Scientist: The target is a UspA domain-containing protein from Bacillaceae, with the sequence: MRKYTNVLVAYDGSDLSMKALNEAITMAKENPALQIDVVTALNPTAQISSAVVYASILNELRKEAVDLLKVVSDVLYEQLPNHVVRTMVLEGNPGNEIVKYANDHERDLIIMGSRGLNGLREWFLGSVSHAVLQRSHCPVLIIK

The starting minibinder is: MSLPDDQHVGLAFIPGGKRKLYPDPDDEAEYVELPDEDGSPEEYQAAFERAYEIYRRRRARAQ

This is the structural model for those sequences.
């Protein structure tokens, strides 16, 4: 396997995204220079016509994403105390935002589950992983 | 990298624009063609199913 040093993990709390995170941790334990960024993407519905209700829903989604990534951050600090690790909440279309983040932050590998929280078991790819594979300019390691 | 019971399927972009799906990230000798940006979900699924079949065959042979 090629040596990667700037890894991006797409994380949504699903079992497969946890496996993706664990794979990145395993790679980091084998490479002291490896840096891990973990992102979760919010995609608030656009069907809400009230600006006040929309803002309230978005704030709740942000709080949930922050709580999700706090758990990840605690794991990363415990498991990888001497590595550069970072977590970030992205807002927008998940596939677009993941690819944009990887480009903007010069990630050389994306690791993600084949499916997210709501993916059908009989499909290898969920909609987000499909979109990332269509658009990514760096390698993508799919965890199934 | 050791491959556990879970399948790992990597993607490497080759200069010249050809999209390849490598069933084993540690052995680029075997690959399937990955659909381009216009590929349907069904085409992507077929590519991953072929890659998974190769992956399982390699694991069975290694044991």
């Amino acid at each position: 396997m090629r040596k990667y040093t700037n890894v991006l993990v797409a994380y949504d709390g699903s079992d497969l995204s946890m496996k993706a995170l664990n794979e990145a941790i395993t790679m980091a334990k084998e490479n002291p220079a490896l840096q891990i960024d973990v992102v979760t993407a919010l995609n608030p519905t656009a069907q809400i016509s009230s600006a006040v209700v929309y803002a309230s829903i978005l704030n709740e989604l942000r709080k949930e994403a922050v709580d999700l990534l706090k758990v990840v951050s605690d794991v990363l600090y415990e498991q990888l105390p001497n590595h550069v690790v970072r977590t970030m909440v992205l807002e927008g279309n998940p596939g677009n935002e993941i690819v944009k983040y990887a480009n903007d932050h010069e990630r050389d590998l994306i690791i993600m589950g084949s499916r997210g929280l709501n993916g059908l078991r009989e499909w290898f790819l969920g909609s987000v992983s499909h979109a990332v594979l269509q658009r990514s300019h760096c390698p993508v390691l799919i965890i199934k | 990298m050791s491959l556990p019971d879970d399948q790992h399927v990597g993607l490497a972009f080759i200069p010249g624009g050809k999209r390849k799906l490598y069933p084993d990230p540690d052995d680029e000798a075997e690959y399937v063609e990955l659909p381009d940006e216009d590929g349907s979900p069904e085409e992507y699924q077929a590519a991953f199913e072929r890659a998974y079949e190769i992956y399982r065959r390699r694991r069975a042979r290694a044991q």

All structures and binding effects discussed here are computed, not measured.

How does G10F/I14R/P41Q fare on the binder?

Colleague: It ranks higher and becomes the parent sequence. Where glycine made little contact, F10 lies against target K144 and forms a backbone hydrogen bond with target I142. Q41 keeps proline's contact with target H130 and adds target W123 and hydrogen bonds to target L125 and H130. R14 only grazes the surface. No single substitution can take the credit.

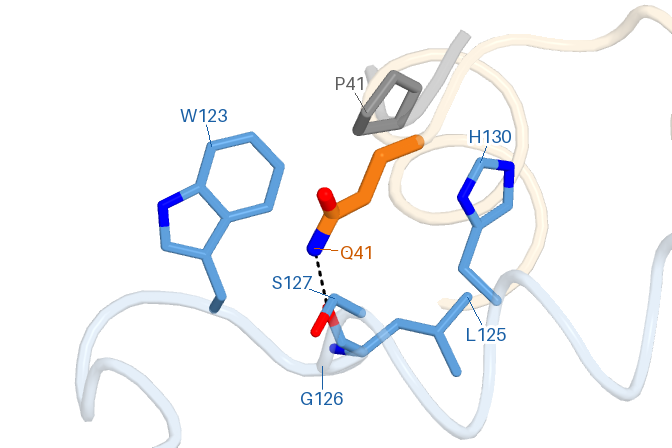
P41Q near target W123, L125 and H130, with the old side chain gray, the new one orange and target residues blue. Throughout, dashed lines are the polar contacts of just the one model drawn; the text goes by what most predictions agree on, which may be fewer bonds.

Scientist: What about F13E/D26E?

Colleague: This mutant ranks higher, so both substitutions carry forward. F13 rested against target R2 and P139, whereas E13 forms a salt bridge with that arginine, plausibly a better match for its positive charge. E26 holds target M1 just as aspartate did, although its contribution isn't separated out.

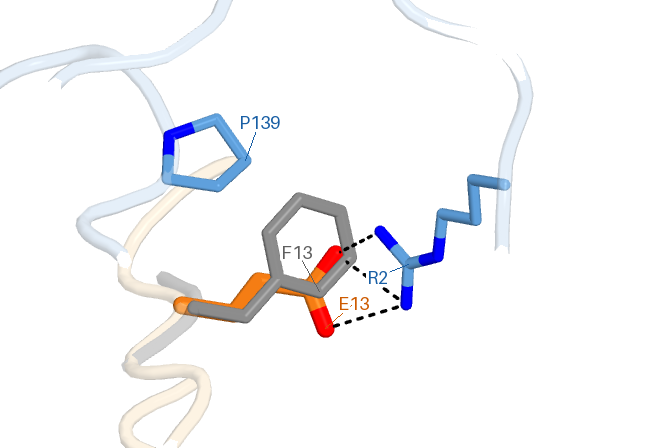
F13E beside target R2 and P139.

Scientist: And H8F/V9A/F10E, in the binder's first strand?

Colleague: It ranks far lower, with no reliable placement on the target. In the parent sequence, H8 pairs with the backbone of target K144, V9 touches target L141 and I143, and F10 touches target F124 and K144. Trading an aromatic ring for a charge near these mostly hydrophobic residues may be costly.

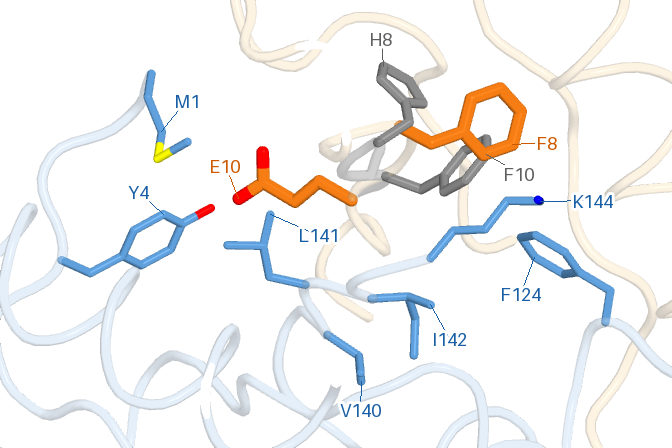
F10E and H8F laid onto the earlier pose, near target F124, I142 and K144.

Scientist: How does A12I/E37L/Q41F compare?

Colleague: Far lower, despite added hydrophobic contact. I12 reaches target L133 and I142, and L37 leans on target Q134, both keeping their backbone bonds. F41 touches target W123, L125 and H130 but loses glutamine's hydrogen bonds, which may matter more than the extra surface.

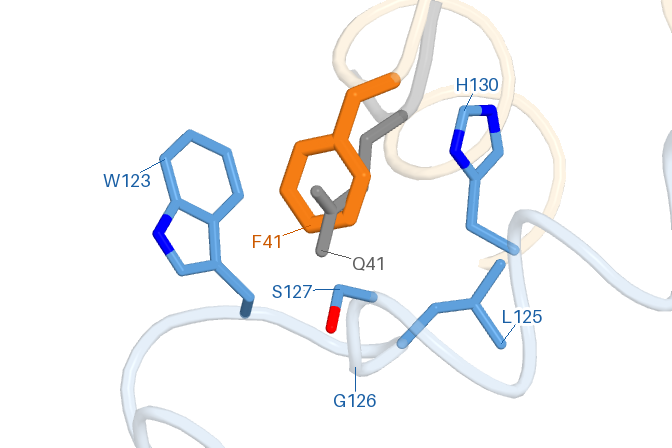
Q41F beside target W123, L125 and H130.

Scientist: What happens with L11E/E26L/Q45D?

Colleague: The mutant ranks much lower. E11 gains a hydrogen bond to target Y4 but puts a charge against target L141, where leucine seems the more natural partner. L26 loses the bond to target M1, and binder E28 loses its salt bridge with target R2. D45 keeps glutamine's contacts and adds a bond to the backbone of target L125.

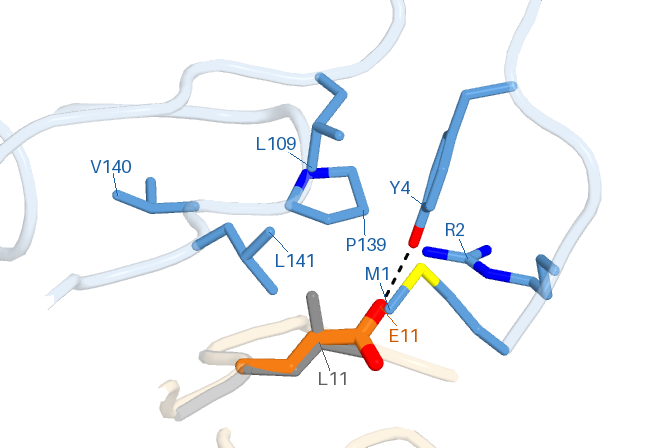
L11E beside target Y4 and L141.

Scientist: And Q7F/F10R/E26D?

Colleague: It ranks far lower, and no dependable complex emerges. Q7 had touched target K19 and I143, and E26 target M1. Aspartate at binder position 26 was tolerated earlier, so suspicion falls on the other substitutions. Arginine at position 10 would bring a positive charge near target K144.

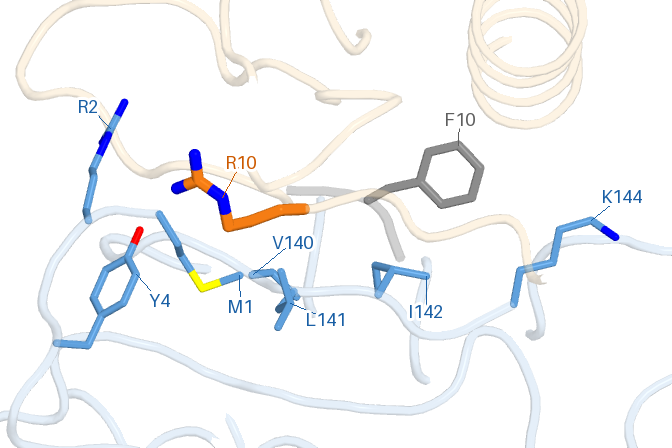
F10R laid onto the earlier pose, near target I142 and K144.

Scientist: What does H8Y/V9A do?

Colleague: It ranks about level, so the parent sequence stays. Y8 keeps the backbone bond to target K144 and adds contact with that lysine and target W123. The smaller A9 retains target L141 but gives up I143, while binder F10 and F48 trade target F124 for W123. Gains and losses may cancel.

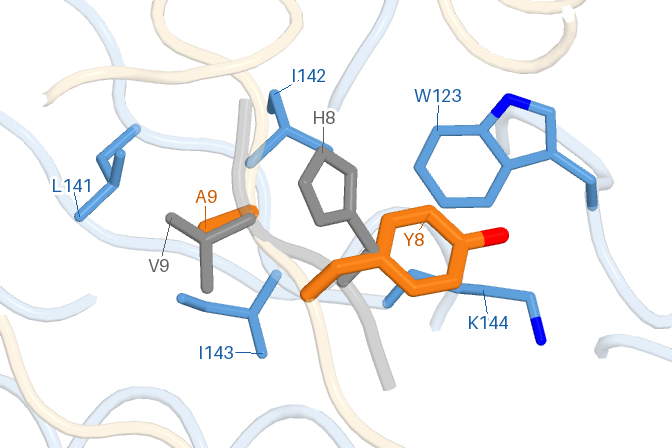
H8Y and V9A beside target W123, L141, I143 and K144.

Scientist: And Q7F/H8Y?

Colleague: That pair ranks far lower. F7 loses glutamine's hold on target K19 and I143, and Y8 lacks the backbone bond to target K144, leaving both only skimming the target. Since Y8 was tolerated alongside A9, F7 is the likelier cause, perhaps by loosening this end of the strand.

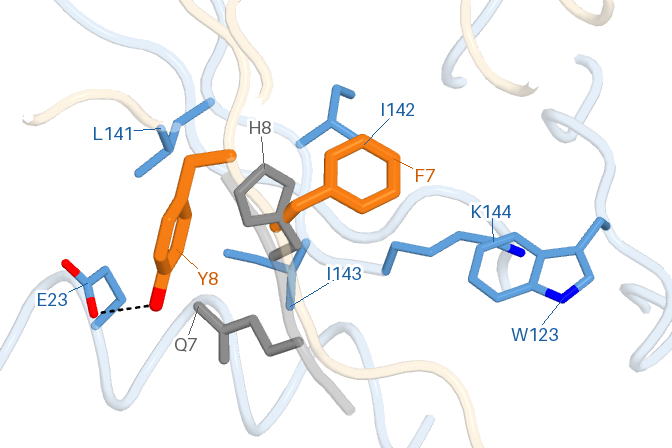
Q7F and H8Y near target I142, I143 and K144, with the old binder laid onto the new pose.

Scientist: How about H8Y/V9A/P15V?

Colleague: It ranks higher and is the new parent sequence. Y8 keeps its backbone bond and lies against target F124 and K144, while A9 again touches only target L141. P15V alone distinguishes this from the level-ranking mutant, yet valine has no lasting contact, where proline brushed target H137 and P139. The benefit may be indirect: valine suits a strand better than proline, and neighbouring binder R14 now engages target S136 and H137.

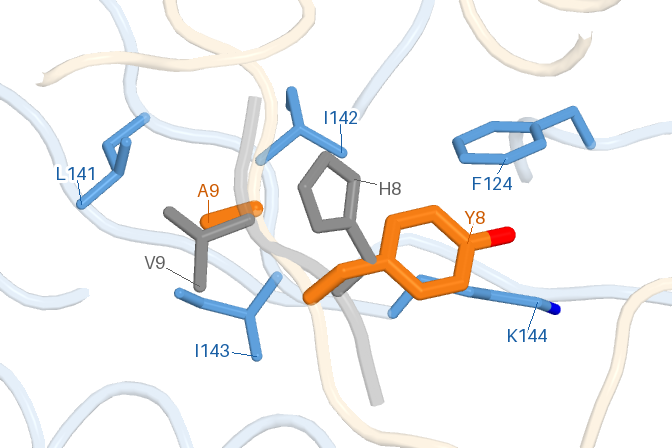
H8Y and V9A beside target F124, L141 and K144.

Scientist: Where does Y8W/A9V/Y44S land?

Colleague: Much lower. W8 keeps target F124 and the backbone bond, and V9 regains target I143. In the binder's helix, Y44 covered target L125, H130, L133 and Q134, whereas serine only hydrogen-bonds to that histidine and glutamine. Losing the ring's broad coverage is the likely cost.

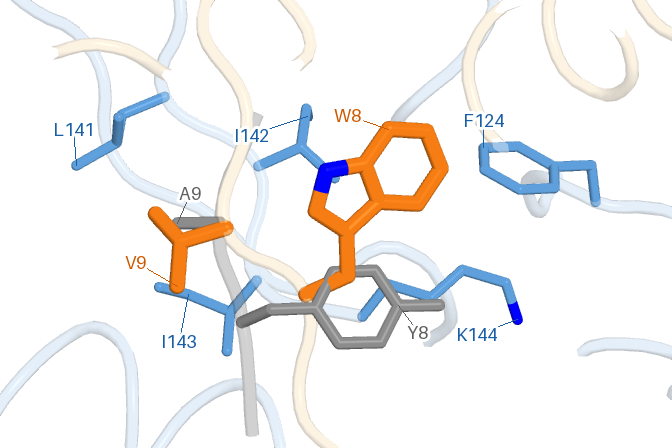
Y8W and A9V beside target F124, L141, I143 and K144.

Scientist: What about Q7L/S40T/Q45D?

Colleague: It ranks far lower, and the binder shifts. L7 leaves target K19 for K144, while T40, like serine, hardly meets target H130. The shorter D45 keeps target W123 but loses both the contact and the hydrogen bond with target F124. D45 kept those in an earlier mutant, so aspartate alone may not explain this.

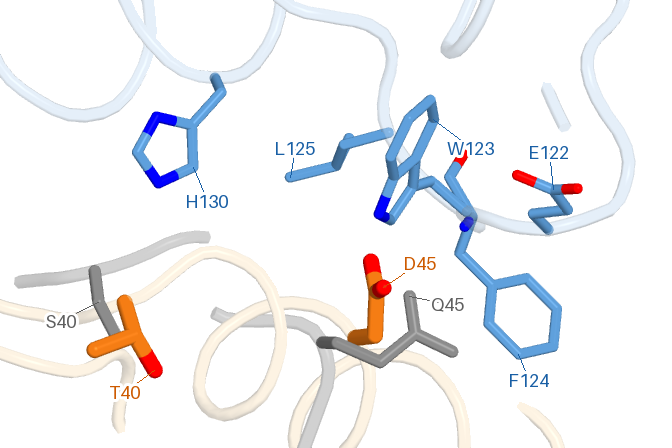
Q45D and S40T near target W123, F124 and H130.

Scientist: And R19H/G39D/Q45F?

Colleague: This ranks far lower as well. R19 bonded to the backbones of target L133 and Q134, but histidine reaches only the former. D39 loses the loop glycine's backbone bonds to target H130 and Q134. F45 touches target F124 and L125 without glutamine's hydrogen bond. Each substitution removes a polar link, which plausibly adds up.

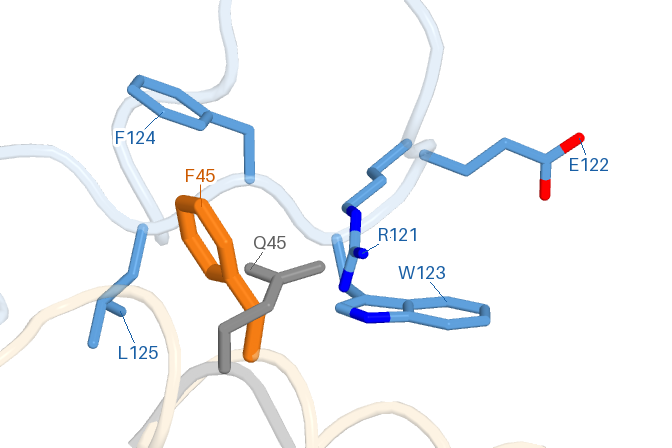
Q45F beside target W123, F124 and L125.

Scientist: What comes of R19E/E42M/F48Y?

Colleague: A far lower rank, with the binder displaced and none of the three in lasting contact. Glutamate cannot donate arginine's hydrogen bonds, and M42 leaves target W123. F48 sat among target F124, L125, L133 and I142, a hydrophobic patch that may not welcome tyrosine's hydroxyl.

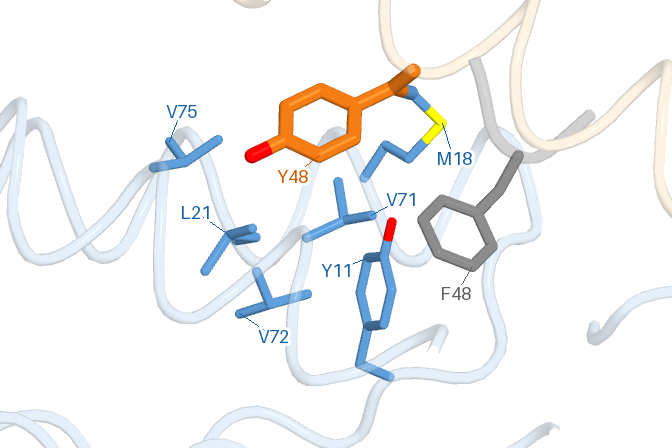
F48Y near target Y11, M18 and L21, with the old binder laid onto the new pose.

Scientist: How does L11E/E42I/Y44W do?

Colleague: It ranks much lower, and its placement is too uncertain to read new contacts. L11 had touched target L141, and E42 target W123. Charge at binder position 11 is again suspect, and tryptophan may be too bulky for tyrosine's place against target H130 and L133.

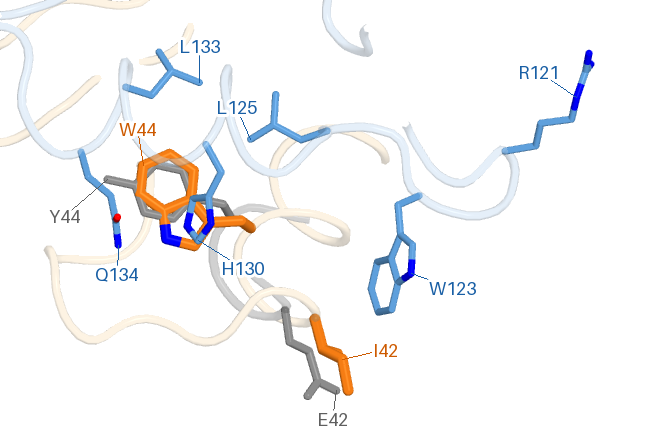
Y44W and E42I near target W123, H130, L133 and Q134.

Scientist: And A9E/F10W/E42A?

Colleague: The mutant ranks far lower and sits differently. Where alanine touched target L141, E9 meets target I143 and approaches target E23, probably with repulsion. W10 keeps the backbone bond to target I142 and adds contact with K144, while A42 loses target W123.

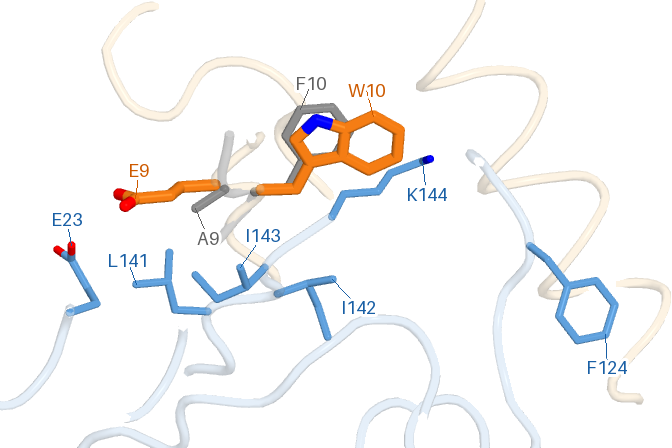
F10W and A9E near target E23, I142, I143 and K144.

Scientist: What about R14L/Q41R/F48M?

Colleague: It ranks far lower, and the binder moves. L14 loses arginine's hydrogen bonds to target Q134, S136 and H137. R41 leaves target W123, L125 and H130 for E30, and M48 leaves the hydrophobic patch for target Y4. With these anchors changed together, the blame can't be divided.

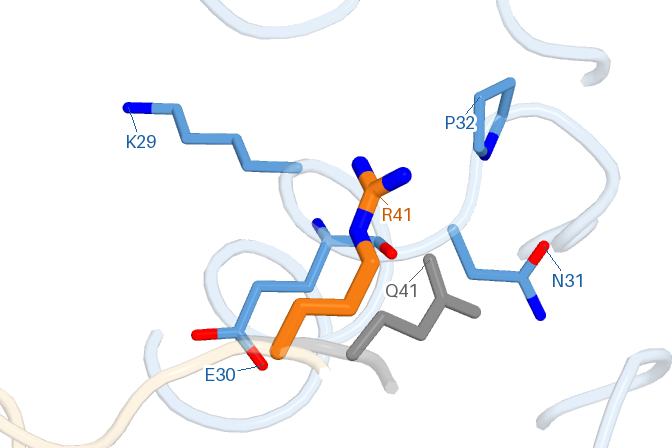
Q41R near target K29, E30 and N31, with the old binder laid onto the new pose.

Scientist: Which design comes out best overall?

Colleague: The one carrying H8Y/V9A/G10F/F13E/I14R/P15V/D26E/P41Q. It ranks far higher than the start and has a confidently predicted interface. Its sequence is: MSLPDDQYAFLAERVGGKRKLYPDPEDEAEYVELPDEDGSQEEYQAAFERAYEIYRRRRARAQ

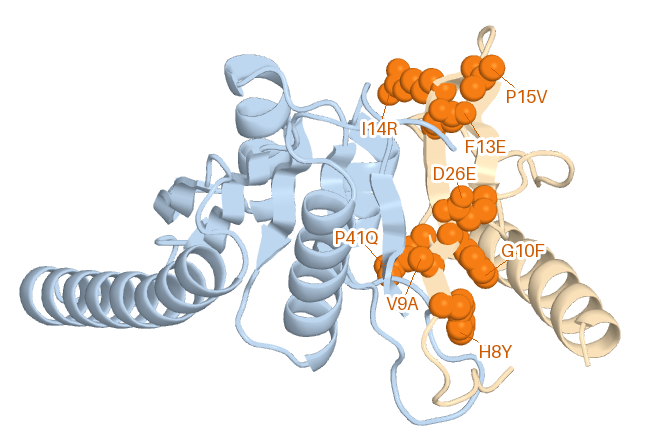
The final complex, with the target pale blue, the binder pale orange and side chains that differ from the start as orange spheres.

Scientist: So what does this target want from a binder?

Colleague: The predictions favor a strand that pairs with the target's last strand, with binder positions 8, 10 and 12 bonding to the backbones of target K144, I142 and V140. Along it, they favor aromatic Y8 and F10, nonpolar A9 and L11 against target L141, and valine over proline at 15. On the binder's helix, they favor Y44 and F48 covering the patch around target L125 and L133.

Around that core, the preferred contacts are polar. Binder E13 and E28 pair with target R2, while binder R14, R19, E26, Q41 and Q45 hydrogen-bond to the target's backbone, and G39 bonds through its own.

Because substitutions came in groups, the cautions are inferences. The predictions argue against charges at binder positions 9 to 11, hydrophobic replacements for Q7, swapping out Y44 or F48, and giving up hydrogen bonds for hydrophobic bulk.